Design review of a minibinder against a sigma-70 region 2 protein

The target is an RNA polymerase sigma-70 region 2 domain-containing protein from a Poribacteria bacterium, possibly just one domain of it. Its site is largely helical, a hydrophobic patch bordered by glutamines and acidic residues.

Target sequence: MKYDDSDLIQQTLEGDQQAFAALVEKYQKQIHALAWQKIGDFHIAQEITQDAFFTAFQKLSTLTDHNRFAGWLYVIANRKCIAWHRKKAPQPQSLEATDPVELEEVYYSEYMTQQREEAANQKRRAVVQKLLSKL

Starting binder, 77 residues: MRYPGLSEEDARLLQGLVVLAEVFGREAREAGIVSSLRDFEEYLSPELREIFEELIRRYPDIPEAVRAAREILRAAQ

Backbone model:
Amino acid sequence: MKYDDSDLIQQTLEGDQQAFAALVEKYQKQIHALAWQKIGDFHIAQEITQDAFFTAFQKLSTLTDHNRFAGWLYVIANRKCIAWHRKKAPQPQSLEATDPVELEEVYYSEYMTQQREEAANQKRRAVVQKLLSKL
Amino acid sequence: MRYPGLSEEDARLLQGLVVLAEVFGREAREAGIVSSLRDFEEYLSPELREIFEELIRRYPDIPEAVRAAREILRAAQ
Repeated sequence: MKYDDSDLIQQTLEGDQQAFAALVEKYQKQIHALAWQKIGDFHIAQEITQDAFFTAFQKLSTLTDHNRFAGWLYVIANRKCIAWHRKKAPQPQSLEATDPVELEEVYYSEYMTQQREEAANQKRRAVVQKLLSKL
Repeated sequence: MRYPGLSEEDARLLQGLVVLAEVFGREAREAGIVSSLRDFEEYLSPELREIFEELIRRYPDIPEAVRAAREILRAAQ
């Protein structure tokens, strides 16, 4: 990776749209997978993911330690998931006490597993489509 | 700055919306699901789409500025 998070965050704060795009591309699948696991709906999880990044963008100047961006983003996304459940159902138990760093490690591992599975599936589909095009 | 007719706060809102719509729309285009420059708001969540529609009501020139900003983002990829 050419840029670490701290460089991208500083550039984003200076108005660089490409730097923010790079942050979104770096983390969007991770956040979507975490939201999808909590919500159970692919499209709602995508909406929550967008909303979380938008909130993070608006509040980015409040993040004092840029090295904690991923964990901070996860906390924002998790709060969006909780709010979504509250709109659907009576008051559930609180998730606010969960340690964001510990959750980040768990969700990063799940994200990497999901990415490997998606890559393998994409490769299989490409092979099948190539074989079918020859018939 | 990038959007000279907008207040600084509104320009920042639009900046975030443009990036998110472009990034989340890219995978759909590459998979052949959506192959054209469709309505910008199609790639936004309902909540973000409402914000975008409010901006359009206040600043009628936004569609042209969005087209220019999307072109820049795509050139960097």

No binding was measured; all structures and outcomes were computed.

At the start, the binder's first helix lay across target Phe20, Ala21, Val24, Phe53, Phe54 and Phe57. Its third helix and the preceding loop met target Glu47, Gln50, Asp51 and Phe54. Each trial made three swaps in the current lead, initially this design.

The first trial put tyrosine in place of Arg2 and Val19, and methionine in place of Leu20. Predicted binding was greatly reduced, with no reliable pose. Binder Val19 and Leu20 had covered the patch around target Phe20, where a bulky ring or a more flexible chain may have fitted poorly.

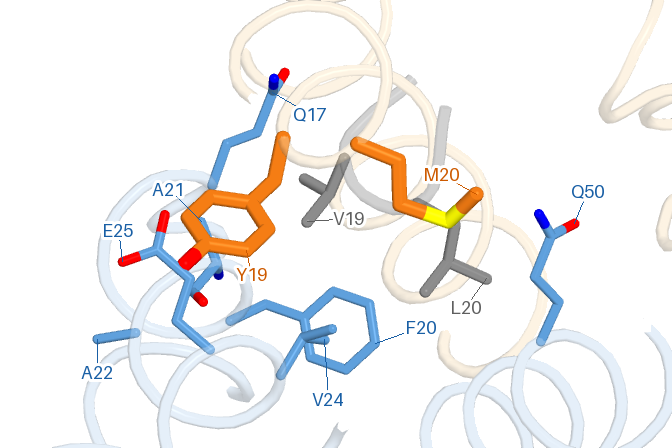
Tyrosine in place of Val19 and methionine in place of Leu20, overlaid on the earlier pose near target Phe20, Ala21 and Val24, with old side chains gray, new ones orange and target residues blue. These views use one predicted model apiece and draw its polar contacts as dashes; the discussion ignores those that don't recur across predictions.

Phenylalanine in place of Arg2 and Gln77, with lysine in place of Leu44, was predicted to bind far worse. The model could not place this binder confidently. Binder Leu44 had only grazed target Gln50 and the other two touched little, so contacts did not explain the loss.

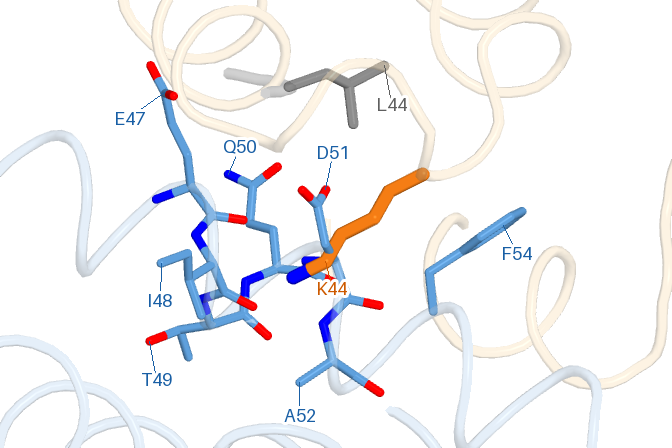
Lysine in place of Leu44, overlaid on the earlier pose near target Glu47, Gln50 and Asp51.

With asparagine in place of Tyr43, serine in place of Pro46 and valine in place of Leu73, predicted affinity was much lower. Binder Asn43 kept the backbone hydrogen bond to target Gln50. However, the serine barely reached target Glu47 and the valine left target Gln17 and Gln18, suggesting that the smaller side chains covered too little.

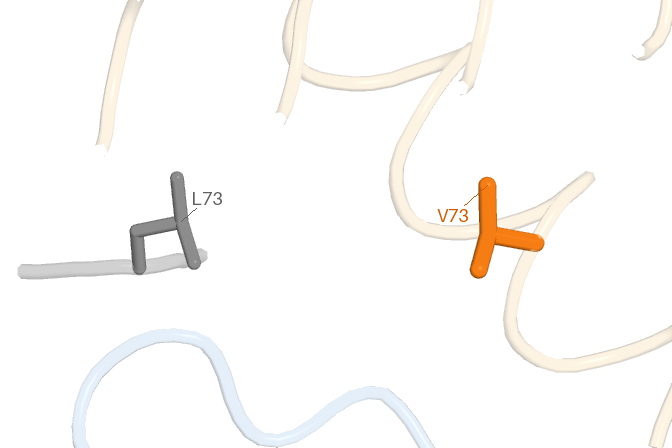
Valine in place of Leu73, with the old binder overlaid on the new pose.

Tryptophan in place of Tyr3, alanine in place of Glu47 and tyrosine in place of Gln77 were predicted to impair binding severely. The alanine removed a like-charge pairing with target Asp51, but the hydrogen bond from binder Tyr3 to target Gln17 disappeared and the pose shifted. Neither new ring found a steady contact.

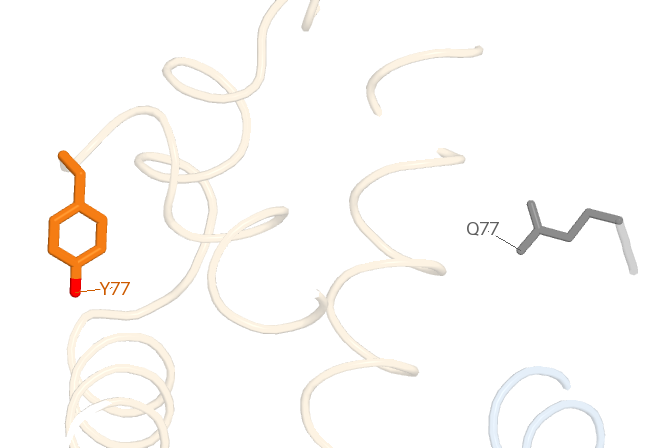
Tyrosine in place of Gln77, with the old binder overlaid on the new pose.

The fifth trial combined tryptophan in place of Leu17, methionine in place of Val23 and aspartate in place of Glu27. It scored far below the current lead, and no dependable pose emerged. Binder Leu17 had rested on target Phe54, and binder Val23 on target Ala21, Val24 and Glu25. Larger groups may have crowded those seats.

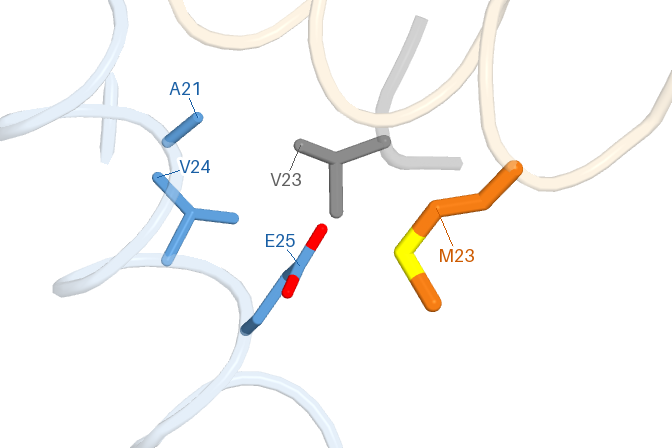
Methionine in place of Val23, overlaid on the earlier pose near target Ala21, Val24 and Glu25.

Predicted binding fell sharply with glutamine in place of Val19, asparagine in place of Leu20 and lysine in place of Glu47. The pose was uncertain. Lysine could in principle pair with target Asp51, but the two amides probably suited the hydrophobic patch badly, since burying them costs hydrogen bonds to water.

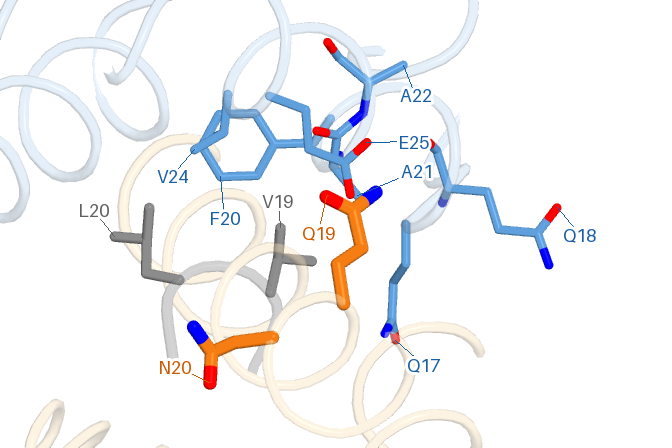
Glutamine in place of Val19 and asparagine in place of Leu20, overlaid on the earlier pose near target Phe20, Ala21 and Val24.

Methionine in place of Gln15, serine in place of Gly25 and glutamate in place of Pro63 were predicted to improve binding, and this design became the current lead. The methionine gave up a hydrogen bond to the backbone of target Gly15 but still lay against target Gln17 and Phe57, whose ring may prefer a nonpolar neighbour. Binder Arg12 gained contacts with target Gln58, and binder Arg70 replaced Tyr3 as the hydrogen-bond partner of target Gln17. The other two swaps made no steady contact, though they may have helped the fold.

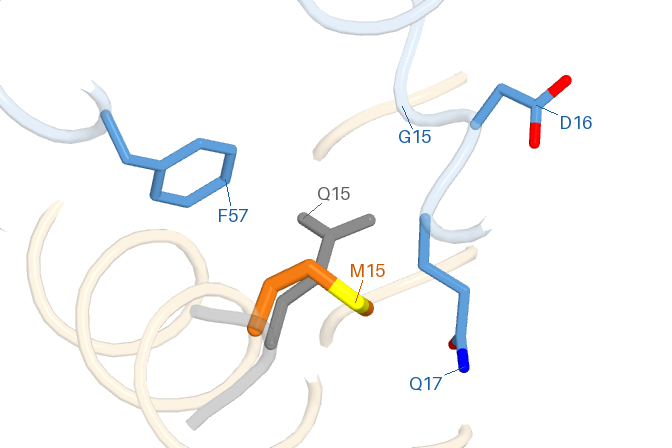
Methionine in place of Gln15, beside target Gly15, Gln17 and Phe57.

Alanine in place of Val18, leucine in place of Phe52 and isoleucine in place of Leu73 gave much lower predicted affinity. The isoleucine settled against target Gly15, while binder Arg12 lost its packing and binder Leu20 left target Phe20. The first two positions had no steady target contact, so any effect of theirs was probably indirect.

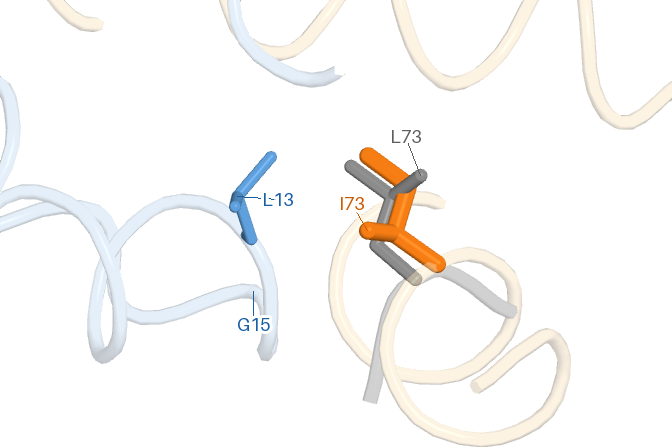
Isoleucine in place of Leu73, beside target Leu13 and Gly15.

The ninth trial, with serine in place of Arg12, leucine in place of Val19 and asparagine in place of Val23, was predicted to bind much worse. The serine and asparagine hydrogen-bonded to target Gln58 and Gln28, respectively, but positions 19 and 23 lost their packing on target Phe20, Ala21 and Val24. Polar contacts at the rim apparently could not replace it.

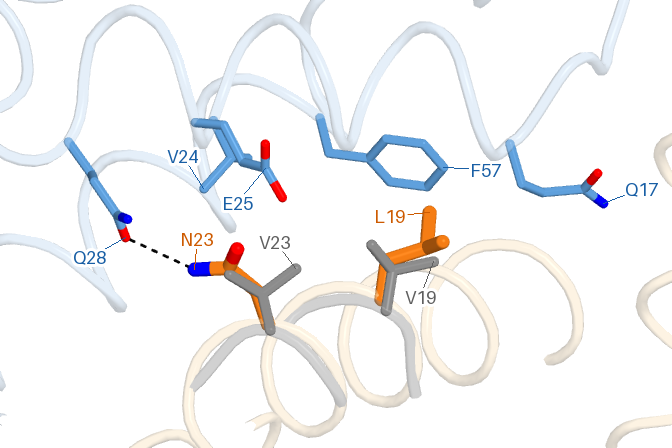
Leucine in place of Val19 and asparagine in place of Val23 near target Gln17, Val24, Gln28 and Phe57, with the old binder overlaid on the new pose.

Alanine in place of Val18, arginine in place of Glu27 and threonine in place of Glu47 left predicted binding essentially unchanged, and the current lead stayed. The threonine removed the negative charge beside target Asp51, while the other two made no steady contact. Elsewhere, packing was both gained and lost.

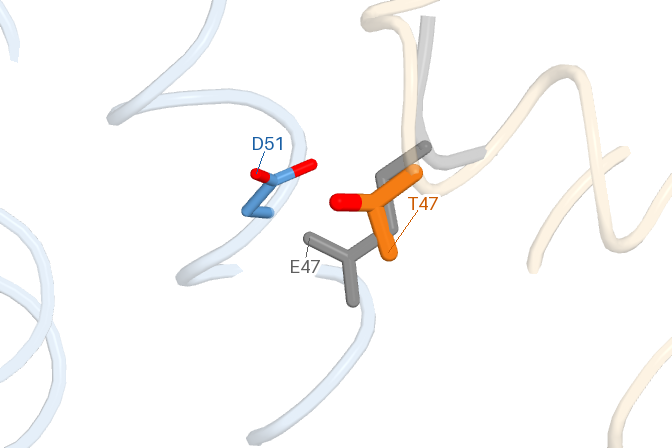
Threonine in place of Glu47, beside target Asp51.

Isoleucine in place of Arg12, histidine in place of Leu13 and leucine in place of Glu22 were predicted to impair binding heavily. No trustworthy pose remained. Binder Arg12 had lain along target Phe57 and Gln58, and binder Leu13 against target Phe54. A shorter branched chain and a polar ring may have covered those aromatics poorly.

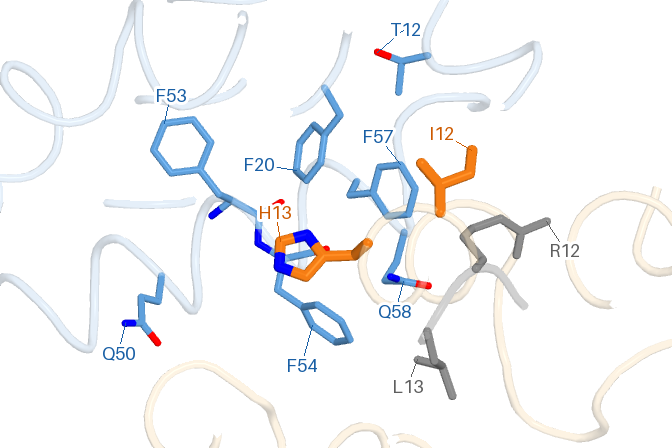
Isoleucine in place of Arg12 and histidine in place of Leu13, overlaid on the earlier pose near target Phe54, Phe57 and Gln58.

The twelfth trial used alanine in place of Val18, threonine in place of Glu47 and aspartate in place of Glu54. It scored about level with the current lead and was not kept. The like-charge pairing with target Asp51 went again, and binder Phe24 gained packing while binder Leu20 lost some, changes that may have cancelled out.

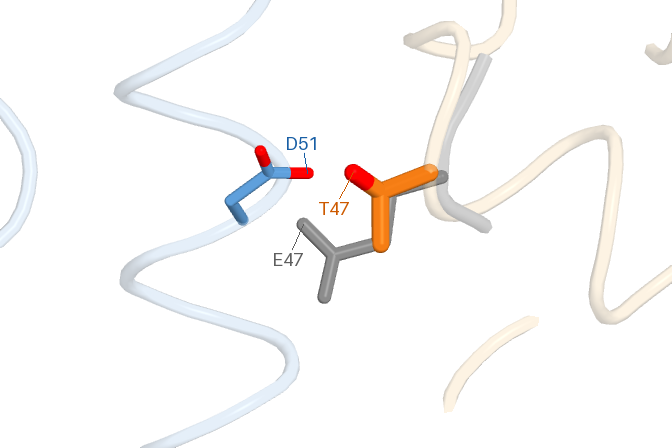
Threonine in place of Glu47, next to target Asp51.

With serine in place of Phe40, threonine in place of Glu47 and isoleucine in place of Leu73, predicted binding was improved, and all three were carried forward. Binder Arg26 regained its starting salt bridge with target Glu25. The serine made no steady contact and the isoleucine only brushed the target. Relief of repulsion at target Asp51 may have helped, but the same threonine had accompanied two level results, so it could not take the credit alone. Alanine 18 and isoleucine 73 had now each been tolerated, leaving the swap at binder Phe52 as the likeliest cause of the eighth trial's loss.

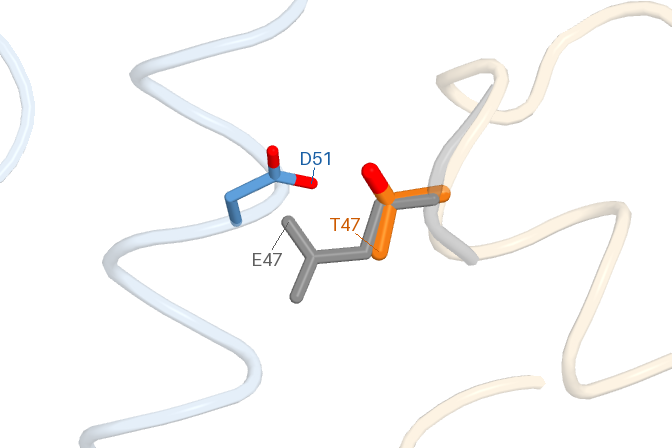
Threonine in place of Glu47, near target Asp51.

Phenylalanine in place of Leu13, asparagine in place of Leu20 and leucine in place of Arg70 were predicted to bind far worse. The binder took a different pose. Positions 13 and 20 both left target Phe54, the asparagine bonded to target Gln46, and the new leucine moved onto target Phe20 and Phe57. This suggested that the original hydrophobic anchors had helped set the orientation.

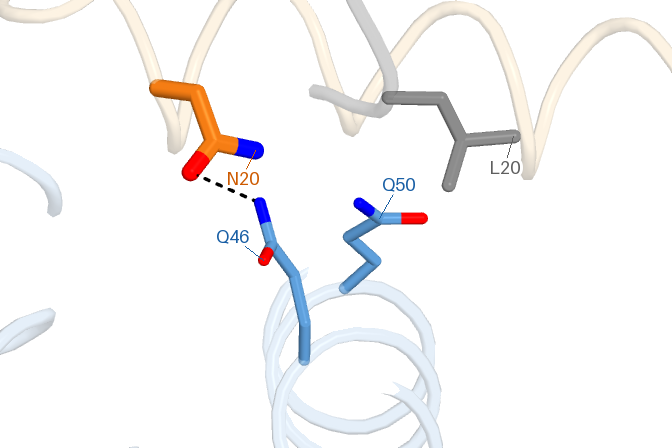
Asparagine in place of Leu20 near target Gln46 and Gln50, with the old binder overlaid on the new pose.

Predicted affinity was far lower with glutamine in place of Leu20, aspartate in place of Glu22 and asparagine in place of Gln77. The pose shifted, and position 20 traded target Val24, Phe53 and Phe54 for Gln50. A new hydrogen bond from binder Asn77 to the backbone of target Leu13 seemed poor compensation.

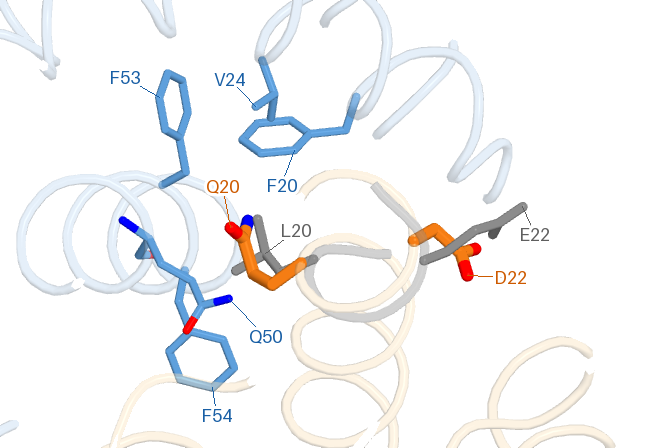
Glutamine in place of Leu20 and aspartate in place of Glu22 near target Val24, Gln50 and Phe54, with the old binder overlaid on the new pose.

The sixteenth trial brought histidine in place of Arg12, phenylalanine in place of Leu48 and glycine in place of Gln77. Predicted binding was strongly reduced. The first two kept their target partners, but the glycine lost the packing on target Glu14 and the pose moved. The larger ring at 48 may have wedged against target Gln50 and Phe54.

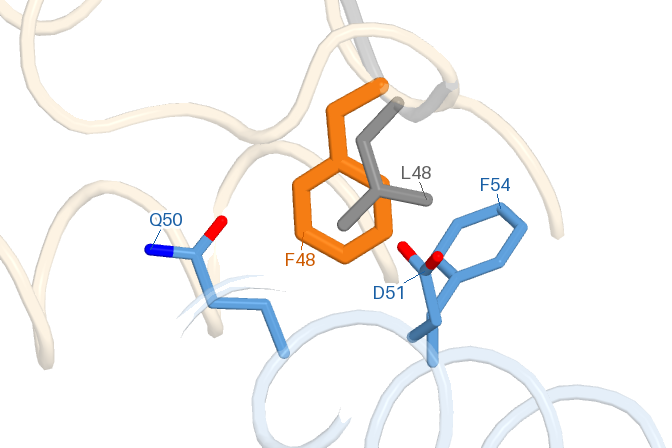
Phenylalanine in place of Leu48 near target Gln50, Asp51 and Phe54, with the old binder overlaid on the new pose.

Tyrosine in place of Leu44, leucine in place of Arg70 and asparagine in place of Ile73 scored far below the current lead. Leucine could not keep the arginine's hydrogen bond to target Gln17, and the links to target Glu25 and Gln58 also broke. Some new packing, including the asparagine's on target Gly15, apparently did not offset this.

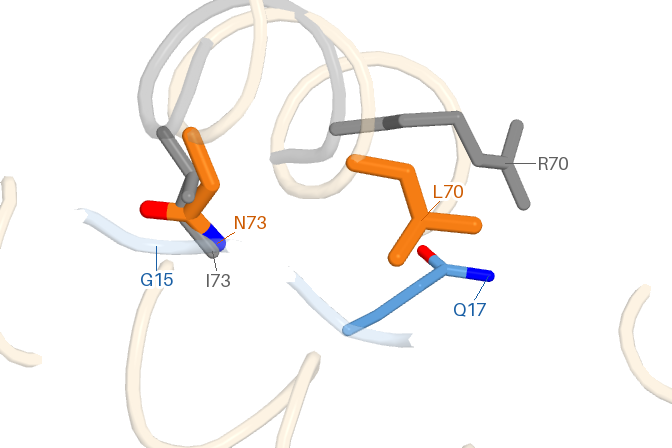
Leucine in place of Arg70 and asparagine in place of Ile73 near target Gly15 and Gln17, with the old binder overlaid on the new pose.

Glutamine in place of Met15, phenylalanine in place of Val23 and leucine in place of Tyr43 were predicted to impair binding substantially. The ring left target Ala21 and reached toward target Glu25 and Gln28, perhaps too large for the valine's seat. The pose shifted, and although position 15 gained a backbone hydrogen bond to target Gln17, binder Arg70 lost its bond there.

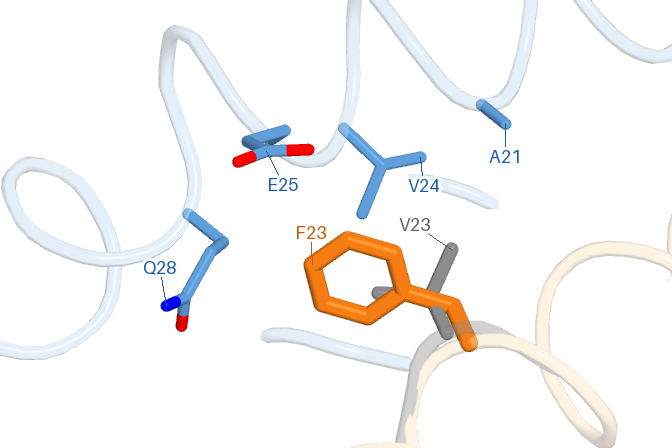
Phenylalanine in place of Val23, beside target Ala21, Val24, Glu25 and Gln28.

Isoleucine in place of Leu13, lysine in place of Leu20 and glutamate in place of Phe24 gave much weaker predicted binding. No convincing pose was found. Binder Leu20 and Phe24 had together covered target Val24, Gln50, Phe53 and Phe54, and burying two charges there would probably be costly.

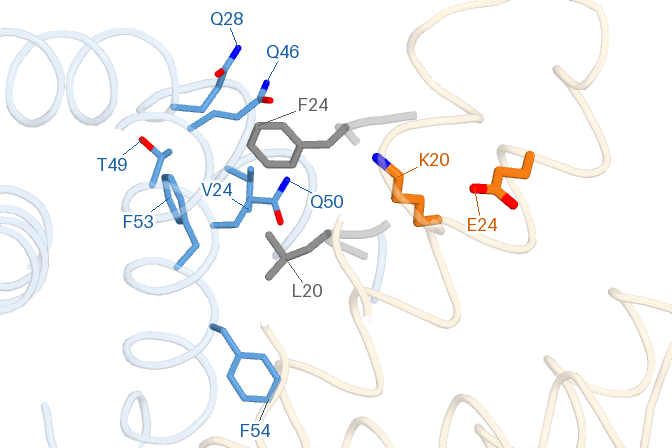
Lysine in place of Leu20 and glutamate in place of Phe24, overlaid on the earlier pose near target Val24, Gln50, Phe53 and Phe54.

The best design came from the thirteenth trial and carried Met15, Ser25, Ser40, Thr47, Glu63 and Ile73. It was predicted to bind far better than the start, with a confidently modelled interface.

Final sequence: MRYPGLSEEDARLLMGLVVLAEVFSREAREAGIVSSLRDSEEYLSPTLREIFEELIRRYPDIEEAVRAAREIIRAAQ

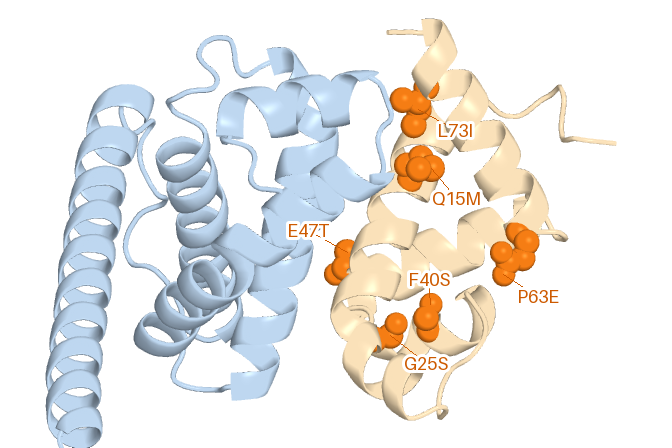
The final complex, with the target pale blue, the binder pale orange and side chains that differ from the start as orange spheres.

Although no swap was tested alone, the predictions favor a closely fitted hydrophobic face on the binder. Leucines at 13, 17 and 48, with Ile51, surround target Phe54. Small valines at 19 and 23 cover target Phe20, Ala21 and Val24, with Phe24 alongside and Met15 against target Phe57. Binder Leu20 sits centrally on target Val24, Phe53 and Phe54, and every design that replaced it, even with methionine, was predicted to bind far worse.

At the rim, the predictions favor binder arginines at 12, 26 and 70 for target Gln58, Glu25 and Gln17, respectively. They also favor binder Ser45 bonding to target Gln50 and Asp51, Pro46 against target Glu47 and, more tentatively, neutral threonine at 47. They argue against polar, charged or bulkier replacements on the hydrophobic face, and against trading its packing for extra hydrogen bonds.